# Antibody variants against the molybdopterin synthase sulfur carrier subunit

The antibody Fv covered a surface of the bacterial molybdopterin synthase sulfur carrier subunit made of strands, neighbouring helices and the loops around them. The light chain lay mainly across the strands and loops, while the heavy chain met mainly the helical side. All structures and binding outcomes described here came from computation, and none was measured.

Target sequence: MKILYFAWLRSKIGVPTETVDLPAEVATVGDLVEWLKTRSPRHAEALANSKVVKVAVNQEHVPYDHPIAATDEVALFPPVTGG

Starting antibody: VH: EVQLVESGGGLVQPGGSLRLSCAASGFTFTDYDMNWVRQAPGKGLEWVGEIIKPSNDDTTHYAESVKGRFTISRDDSKNSLYLQMNSLKTEDTAVYYCARENDTDDDGGDDEYGLDPWGQGTTVTVSS VL: DIVMTQTPLSLSVTPGQPASISCKSSQSFGLKIMLMAFNWVLQKPGQSPQRLIYEVSNRASGVPDRFSGSGSGTDFTLKISRVEAEDVGVYYCMQSIQYPTFGQGTKLEIK

Backbone model:
């Protein structure tokens, strides 16, 4: 799975992108965000408040209960400009 | 006035080392990620690497072509950005620019993304 | 890496005539936040690069209104409605969706 970070999420996490091996128990966007928080203190801090973290799967805005697959591209970004 | 001024360029042999500096003024240096971009003679622009603002631990990233040979650092007390270049190759011959990344850390407002401003550049020539 | 491909690579224009430069990306800018990361940069002869257009269509400070940017998806365009002698230089598109990459540049000359 490829993950893209934008704006202050990029700065806090310290990379614009990363590739991860998705654990079997991670089935939704919400599961992914909680799992990413466990990867480092930076991830935990950046992703702490889900109200300010929007998600797109394959460039489509989705809710946190949206299913994900290992081949998806997931973008995480602030709510500042919509897209 | 926002300014970036590079220095430290020169002639160096392959395998040699050189340290570039970029002096920043006219803005709060600690609020910004900083970048190095280079331009080989008669060629286009190539991103070299970045250093993230201190609030995010000064993390660095590099283009694959320079990874393991170049090191970016910053001294926020001097408003200065550095590029340490080791194991230089002839393909590293270029004008080196520092550039500020326009992205603010806070509040989710509309931010200008991109590199602005750019410095005047400093020339590195790697030649036998 | 995201590849940015410019056409033409060289452009010779009579003063007062329009000019158009195309930039194609290997990756779609399908999100608004991605479009915010698309810029045009101008390098005038003997000068360093300077930002010309940000977020696809917004002119940087001091840029004349004869410059306009547009585009979406993978296709972006810079237009100059009436080329002037001061517009000579090399124009680059760039993206910062990931680590920055630049187009090859388009050299604009006056006939």
């Amino acid at each position: 799975m490829k993950i893209l970070y934008f704006a202050w999420l990029r700065s806090k996490i310290g990379v614009p992108t990363e590739t991860v091996d998705l654990p079997a128990e991670v089935a939704t966007v919400g599961d992914l965000v909680e799992w990413l928080k466990t990867r480092s203190p930076r991830h935990a801090e950046a992703l702490a408040n889900s109200k300010v973290v929007k998600v797109a799967v394959n460039q489509e805005h989705v809710p946190y209960d949206h299913p994900i697959a290992a081949t998806d591209e997931v973008a995480l970004f602030p709510p500042v400009t919509g897209g | 006035e926002v300014q970036l001024v590079e220095s430290g360029g020169g002639l160096v042999q392959p395998g040699g080392s050189l340290r570039l500096s970029c002096a920043a003024s006219g803005f709060t240096f600690t609020d910004y990620d900083m970048n190095w971009v280079r331009q080989a003679p008669g060629k286009g622009l190539e991103w070299v690497g970045e250093i993230i603002k201190p609030s995010n631990d000064d993390t660095t990233h590099y283009a694959e072509s320079v990874k393991g040979r170049f090191t970016i650092s910053r001294d926020d007390s001097k408003n200065s950005l550095y590029l340490q270049m080791n194991s230089l190759k002839t393909e590293d011959t270029a004008v080196y620019y520092c550039a500020r990344e326009n992205d603010t850390d806070d509040d989710g407002g509309d931010d200008e993304y991109g590199l602005d401003p750019w410095g005047q550049g400093t020339t590195v020539t790697v030649s036998s | 890496d995201i590849v940015m491909t410019q056409t033409p690579l060289s452009l010779s224009v009579t003063p007062g005539q329009p000019a158009s430069i195309s930039c194609k990306s290997s990756q779609s800018f399908g999100l608004k936040i991605m479009l915010m990361a698309f810029n045009w940069v101008l390098q005038k002869p003997g000068q360093s690069p300077q930002r010309l257009i940000y977020e696809v269509s917004n002119r940087a400070s001091g840029v004349p209104d004869r410059f306009s940017g547009s585009g979406s998806g993978t296709d972006f365009t810079l237009k100059i409605s009436r080329v002037e002698a001061e517009d000579v230089g090399v124009y680059y598109c760039m993206q910062s969706i990931q680590y920055p990459t630049f187009g090859q540049g388009t050299k604009l000359e006056i006939k």

Residues are numbered sequentially along each chain, and antibody positions are labelled heavy or light. Each step was compared with the parent sequence, the best design up to that point.

## Light CDR1 at target Phe6, Arg10 and Gln59

Step 1 made the replacement light A37R, where alanine had no lasting contact with the target. The variant ranked higher and became the parent sequence. The arginine lay against target Phe6 and Arg10, while heavy His61 lost its packing against target Gly14. The longer side chain's reach may have outweighed the cost of bringing two positive charges together.

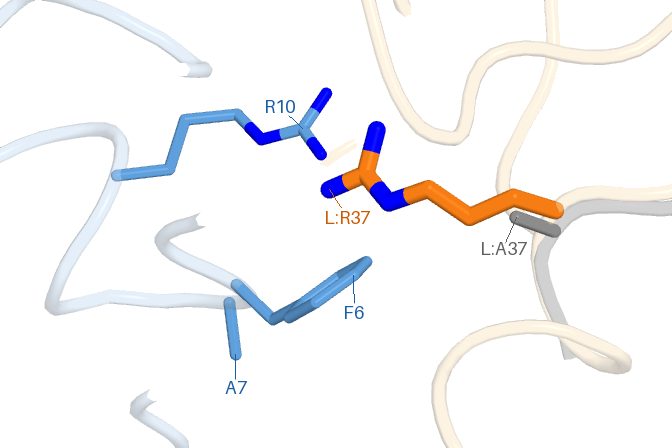
Light A37R beside target Phe6, Ala7 and Arg10, with the old side chain gray, the new one orange and target residues blue. In every panel, a dashed line is a polar contact in that particular model; only those that persist from model to model count as bonds in the text.

Step 2 tested light L31F at a leucine that rested on target Ala56 and Gln59. It was predicted to weaken binding greatly and was dropped. The complex could not be modelled reliably, so crowding by the rigid ring was only a possible explanation.

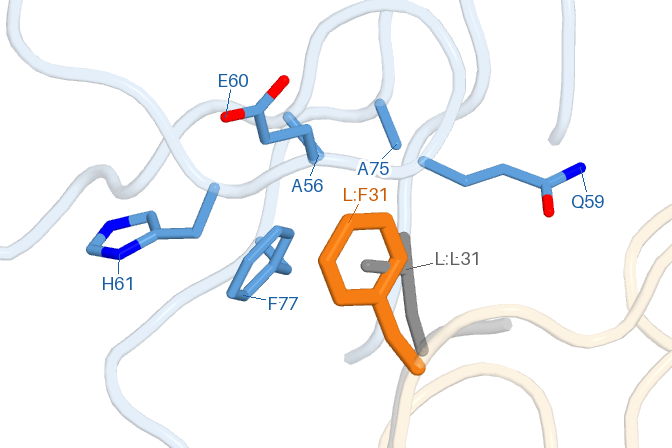
Light L31F among target Ala56, Gln59, His61 and Phe77.

In step 3, light S28G removed the side chain of a serine whose backbone hydrogen-bonded to target Gln59. The ranking was essentially unchanged, and serine stayed. Glycine made the same bond, consistent with a contact that needed only the main chain.

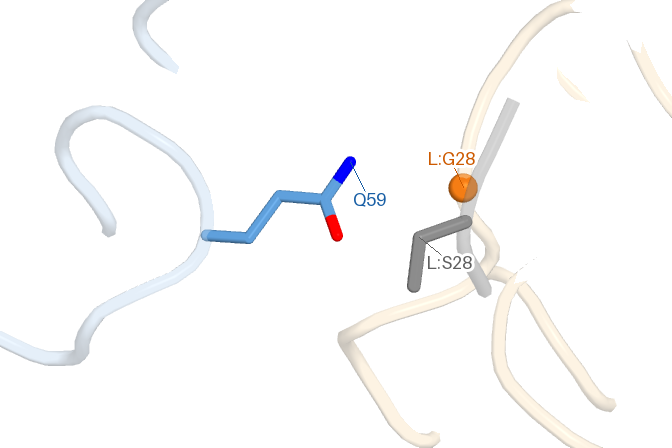
Light S28G next to target Gln59.

Step 4, light R37I, exchanged the arginine lying against target Phe6 and Arg10. This variant ranked far lower and was set aside. No dependable arrangement of the complex emerged. A shorter, branched hydrocarbon apparently could not stand in for arginine, even though it removed the like-charge pairing.

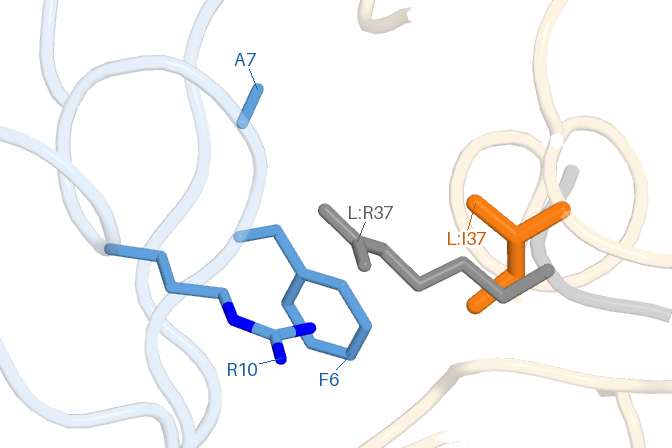
Light R37I with target Phe6, Ala7 and Arg10.

Step 5 introduced light M34L where methionine touched target Phe6 and Gln59. The replacement was predicted to destabilize the complex and was not kept. Leucine touched the same residues, and heavy Asp110 even gained hydrogen bonds and packing with target Thr81, so the contacts did not explain the decline.

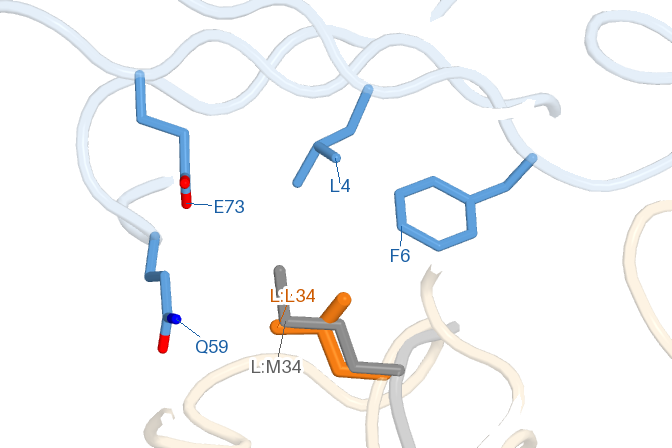
Light M34L near target Leu4, Phe6, Gln59 and Glu73.

Step 6 combined light L31M/R37E, changing the leucine on target Ala56 and Gln59 and the arginine on target Phe6 and Arg10. The pair ranked lower, leaving the parent sequence in place. Methionine retained the leucine's partners, while glutamate touched target Phe6 and formed a salt bridge with target Arg10. Complementary charge was not enough to improve this variant, although neither replacement could be blamed alone.

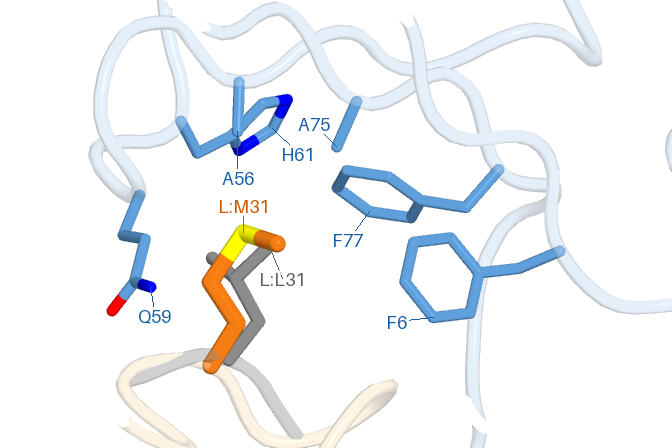
Light L31M among target Phe6, Ala56, Gln59 and Phe77.

In step 7, light L31S put a small polar residue in place of the leucine contacting target Ala56 and Gln59. Predicted binding weakened sharply, and leucine was retained. There was no trustworthy model of the new contacts. Together with the phenylalanine result, this suggested a site suited to a medium-sized aliphatic side chain.

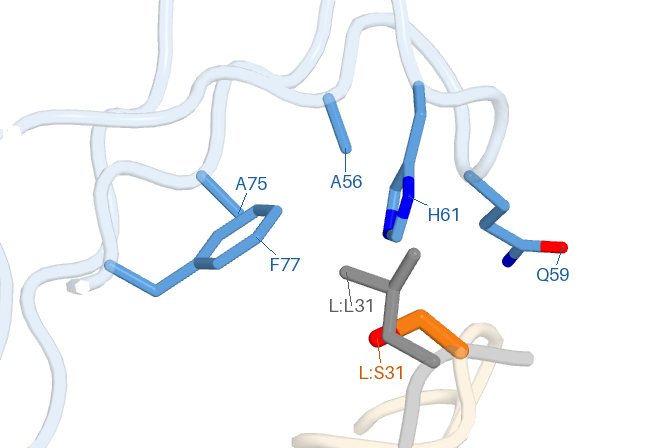
Light L31S with target Ala56, Gln59, His61 and Phe77.

## The light chain around target Leu4

Step 8 made light Q98S in CDR3, where the parent sequence's glutamine hydrogen-bonded to target Lys2 and leaned on target Leu4. The replacement was predicted to stabilize the complex and was carried forward. Serine only grazed target Arg10, Pro16 and Thr17. These contacts offered no clear explanation, though a smaller residue may have let the loop settle more comfortably.

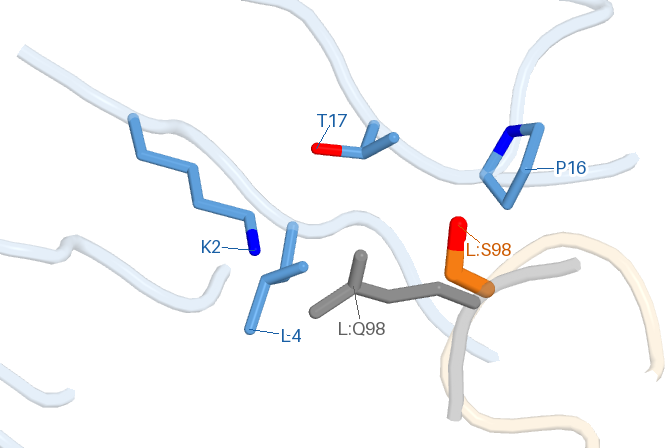
Light Q98S near target Lys2, Leu4, Pro16 and Thr17.

Step 9 tested light M34Y at the methionine touching target Phe6 and Gln59. It ranked higher and entered the parent sequence. Tyrosine kept both partners, added target Leu4 and Ala75, and hydrogen-bonded to target Glu73. Elsewhere, contacts were lost between heavy Asn56 and target Ser11, light Ser28 and target Gln59, and light Leu31 and target Ala56. A ring covering the nonpolar strand surface, with its hydroxyl reaching a carboxylate, plausibly more than compensated.

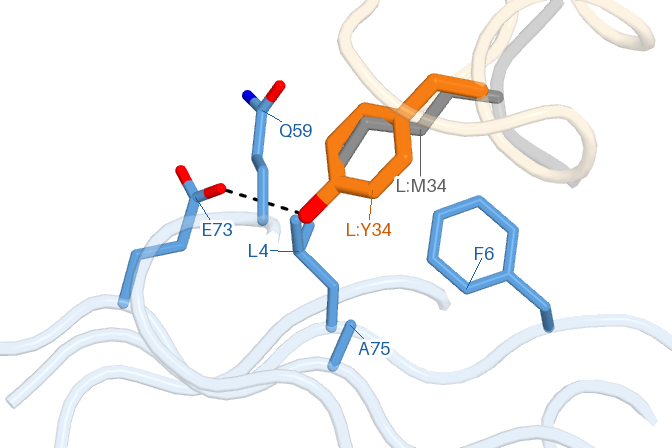
Light M34Y with target Leu4, Phe6, Gln59, Glu73 and Ala75.

## Heavy CDR3 near the target's C-terminal loop

Step 10 introduced heavy D111Y at an aspartate with no persistent target contact. The variant ranked about level with the parent sequence and was not adopted. Tyrosine found no steady partner either, although light Ile97 gained contact with target Phe6.

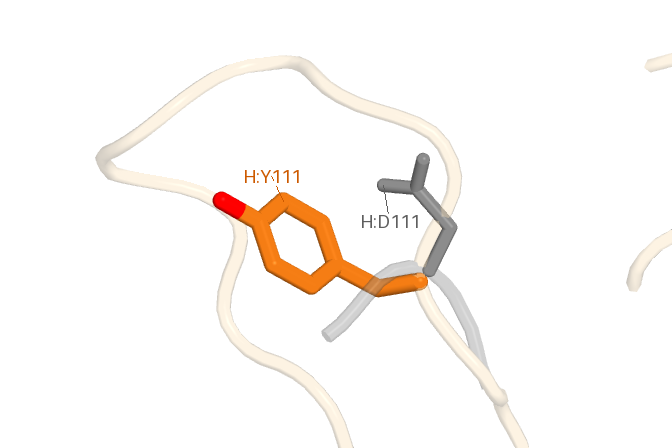
Heavy D111Y, with no target residue close enough to be drawn.

Step 11, heavy G108D, replaced a glycine that also lacked a steady partner. The ranking hardly moved, so glycine stayed. The aspartate's backbone hydrogen-bonded to target Thr81, seemingly too little to matter alone.

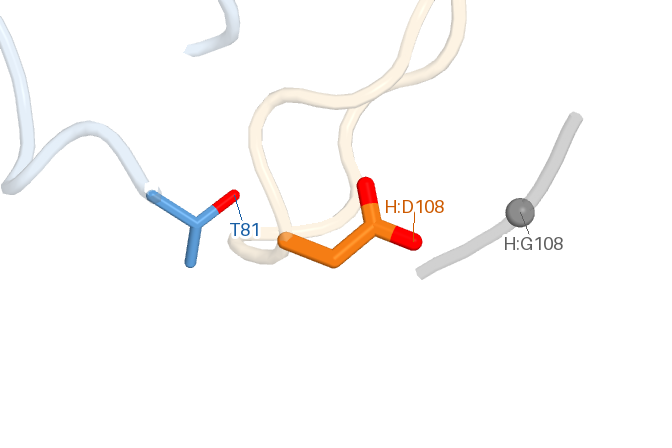
Heavy G108D beside target Thr81, with the old binder laid onto the new pose.

## The light chain from the strands to target Pro16

In step 12, light Y34N replaced the tyrosine that covered target Leu4, Phe6, Gln59 and Ala75 and bonded to target Glu73. It was predicted to destabilize the complex severely and was discarded. The modelled placement was too uncertain to read contacts from. Asparagine can form hydrogen bonds, but probably lacked the necessary reach and nonpolar area.

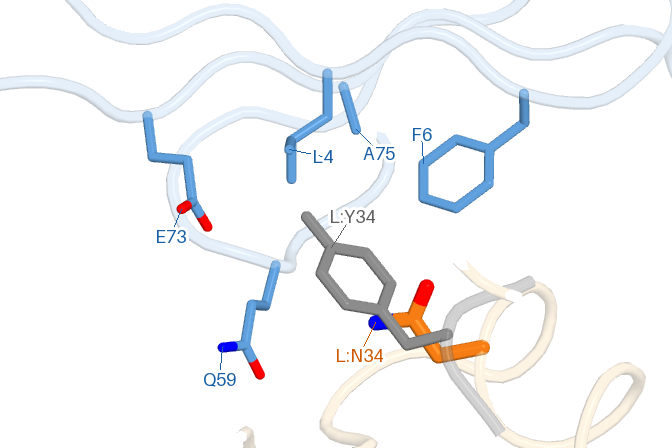
Light Y34N among target Leu4, Phe6, Gln59, Glu73 and Ala75.

Step 13, light R37A, restored the starting alanine where arginine now lay against target Arg10. The variant ranked far lower, and arginine remained. Alanine held no steady contact, although hydrogen bonds appeared from heavy Ser55 to target Arg42 and from heavy Tyr113 to the backbone of target Ala7. This supported the inference that arginine's fit outweighed its charge penalty.

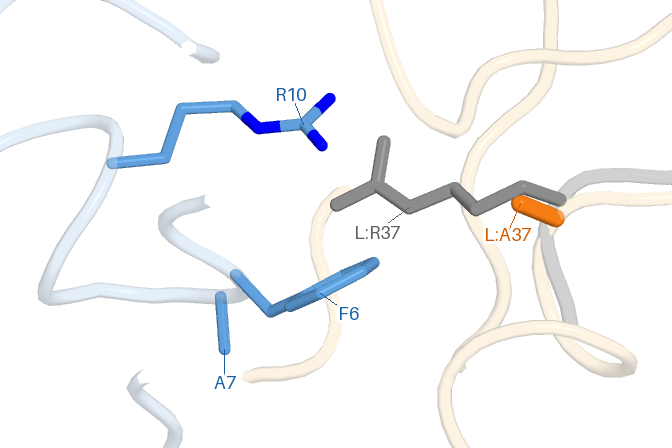
Light R37A near target Phe6, Ala7 and Arg10.

Step 14 made light Y99R at the tyrosine resting on target Pro16. A large weakening of binding was predicted, and the parent sequence stood. Arginine found no lasting partner, and light Ile97 lost contact with target Leu4. Aromatic rings often stack well against proline, an interaction that a flexible charged chain probably could not reproduce.

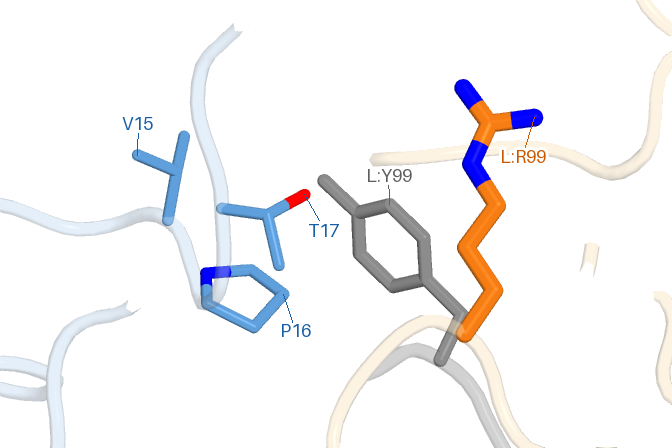
Light Y99R beside target Val15, Pro16 and Thr17.

## Heavy CDR3 and the target's loops

Step 15 paired heavy G108D/D111Y, at positions where neither the glycine nor the aspartate had steady target contacts. The combination was predicted to strengthen binding and was kept. Heavy Tyr111 settled against target Ala7 and Val80, while heavy Asp108 only brushed target Thr81. Heavy Gly109 gained a backbone-to-backbone hydrogen bond with target Thr81, heavy Asp105 met target Ala7, and heavy Asn56 regained target Ser11. Since neither replacement had helped alone, they may have jointly favored a loop shape that brought the ring onto the target.

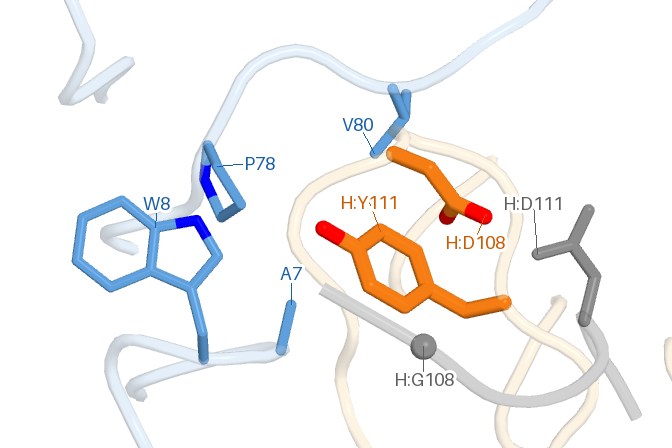
Heavy G108D/D111Y with target Ala7, Trp8, Pro78 and Val80.

## The whole interface

The best design carried light M34Y/A37R/Q98S and heavy G108D/D111Y. It ranked far higher than the start, and its interface was predicted with confidence.

Final antibody: VH: EVQLVESGGGLVQPGGSLRLSCAASGFTFTDYDMNWVRQAPGKGLEWVGEIIKPSNDDTTHYAESVKGRFTISRDDSKNSLYLQMNSLKTEDTAVYYCARENDTDDDDGDYEYGLDPWGQGTTVTVSS VL: DIVMTQTPLSLSVTPGQPASISCKSSQSFGLKIYLMRFNWVLQKPGQSPQRLIYEVSNRASGVPDRFSGSGSGTDFTLKISRVEAEDVGVYYCMQSISYPTFGQGTKLEIK

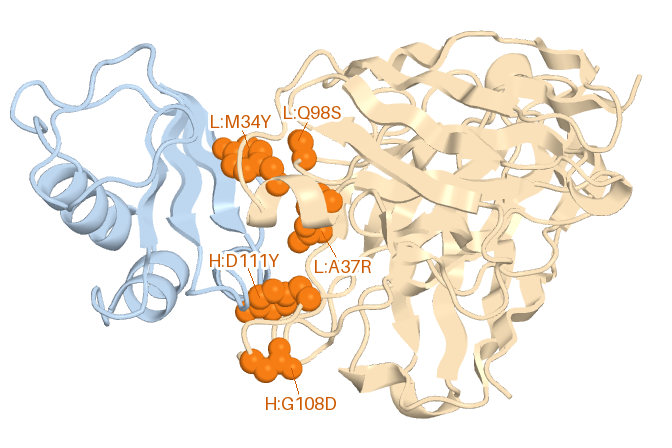
The whole final complex, with the target pale blue, the binder pale orange and side chains that differ from the start as orange spheres.

The predictions favored a binder that covered the nonpolar strand surface around target Leu4 and Phe6, with tyrosine at light 34 also reaching target Glu73. They preferred medium-sized aliphatic leucine at light 31, arginine at light 37 despite nearby target Arg10, small serine at light 98, and an aromatic ring at light 99 against target Pro16. Light 28 tolerated glycine, which preserved its backbone bond. Aspartate at heavy 108 and tyrosine at heavy 111 were favored only together. Light Ile33 and Ile97 on target Phe6, and the salt bridge from heavy Asp57 to target Arg42, also belonged to the modelled interface but were never varied.

The predictions disfavored phenylalanine or serine at light 31, leucine or asparagine at light 34, alanine or isoleucine at light 37, and arginine at light 99. On this surface, side-chain shape and reach appeared to be better guides than charge matching alone.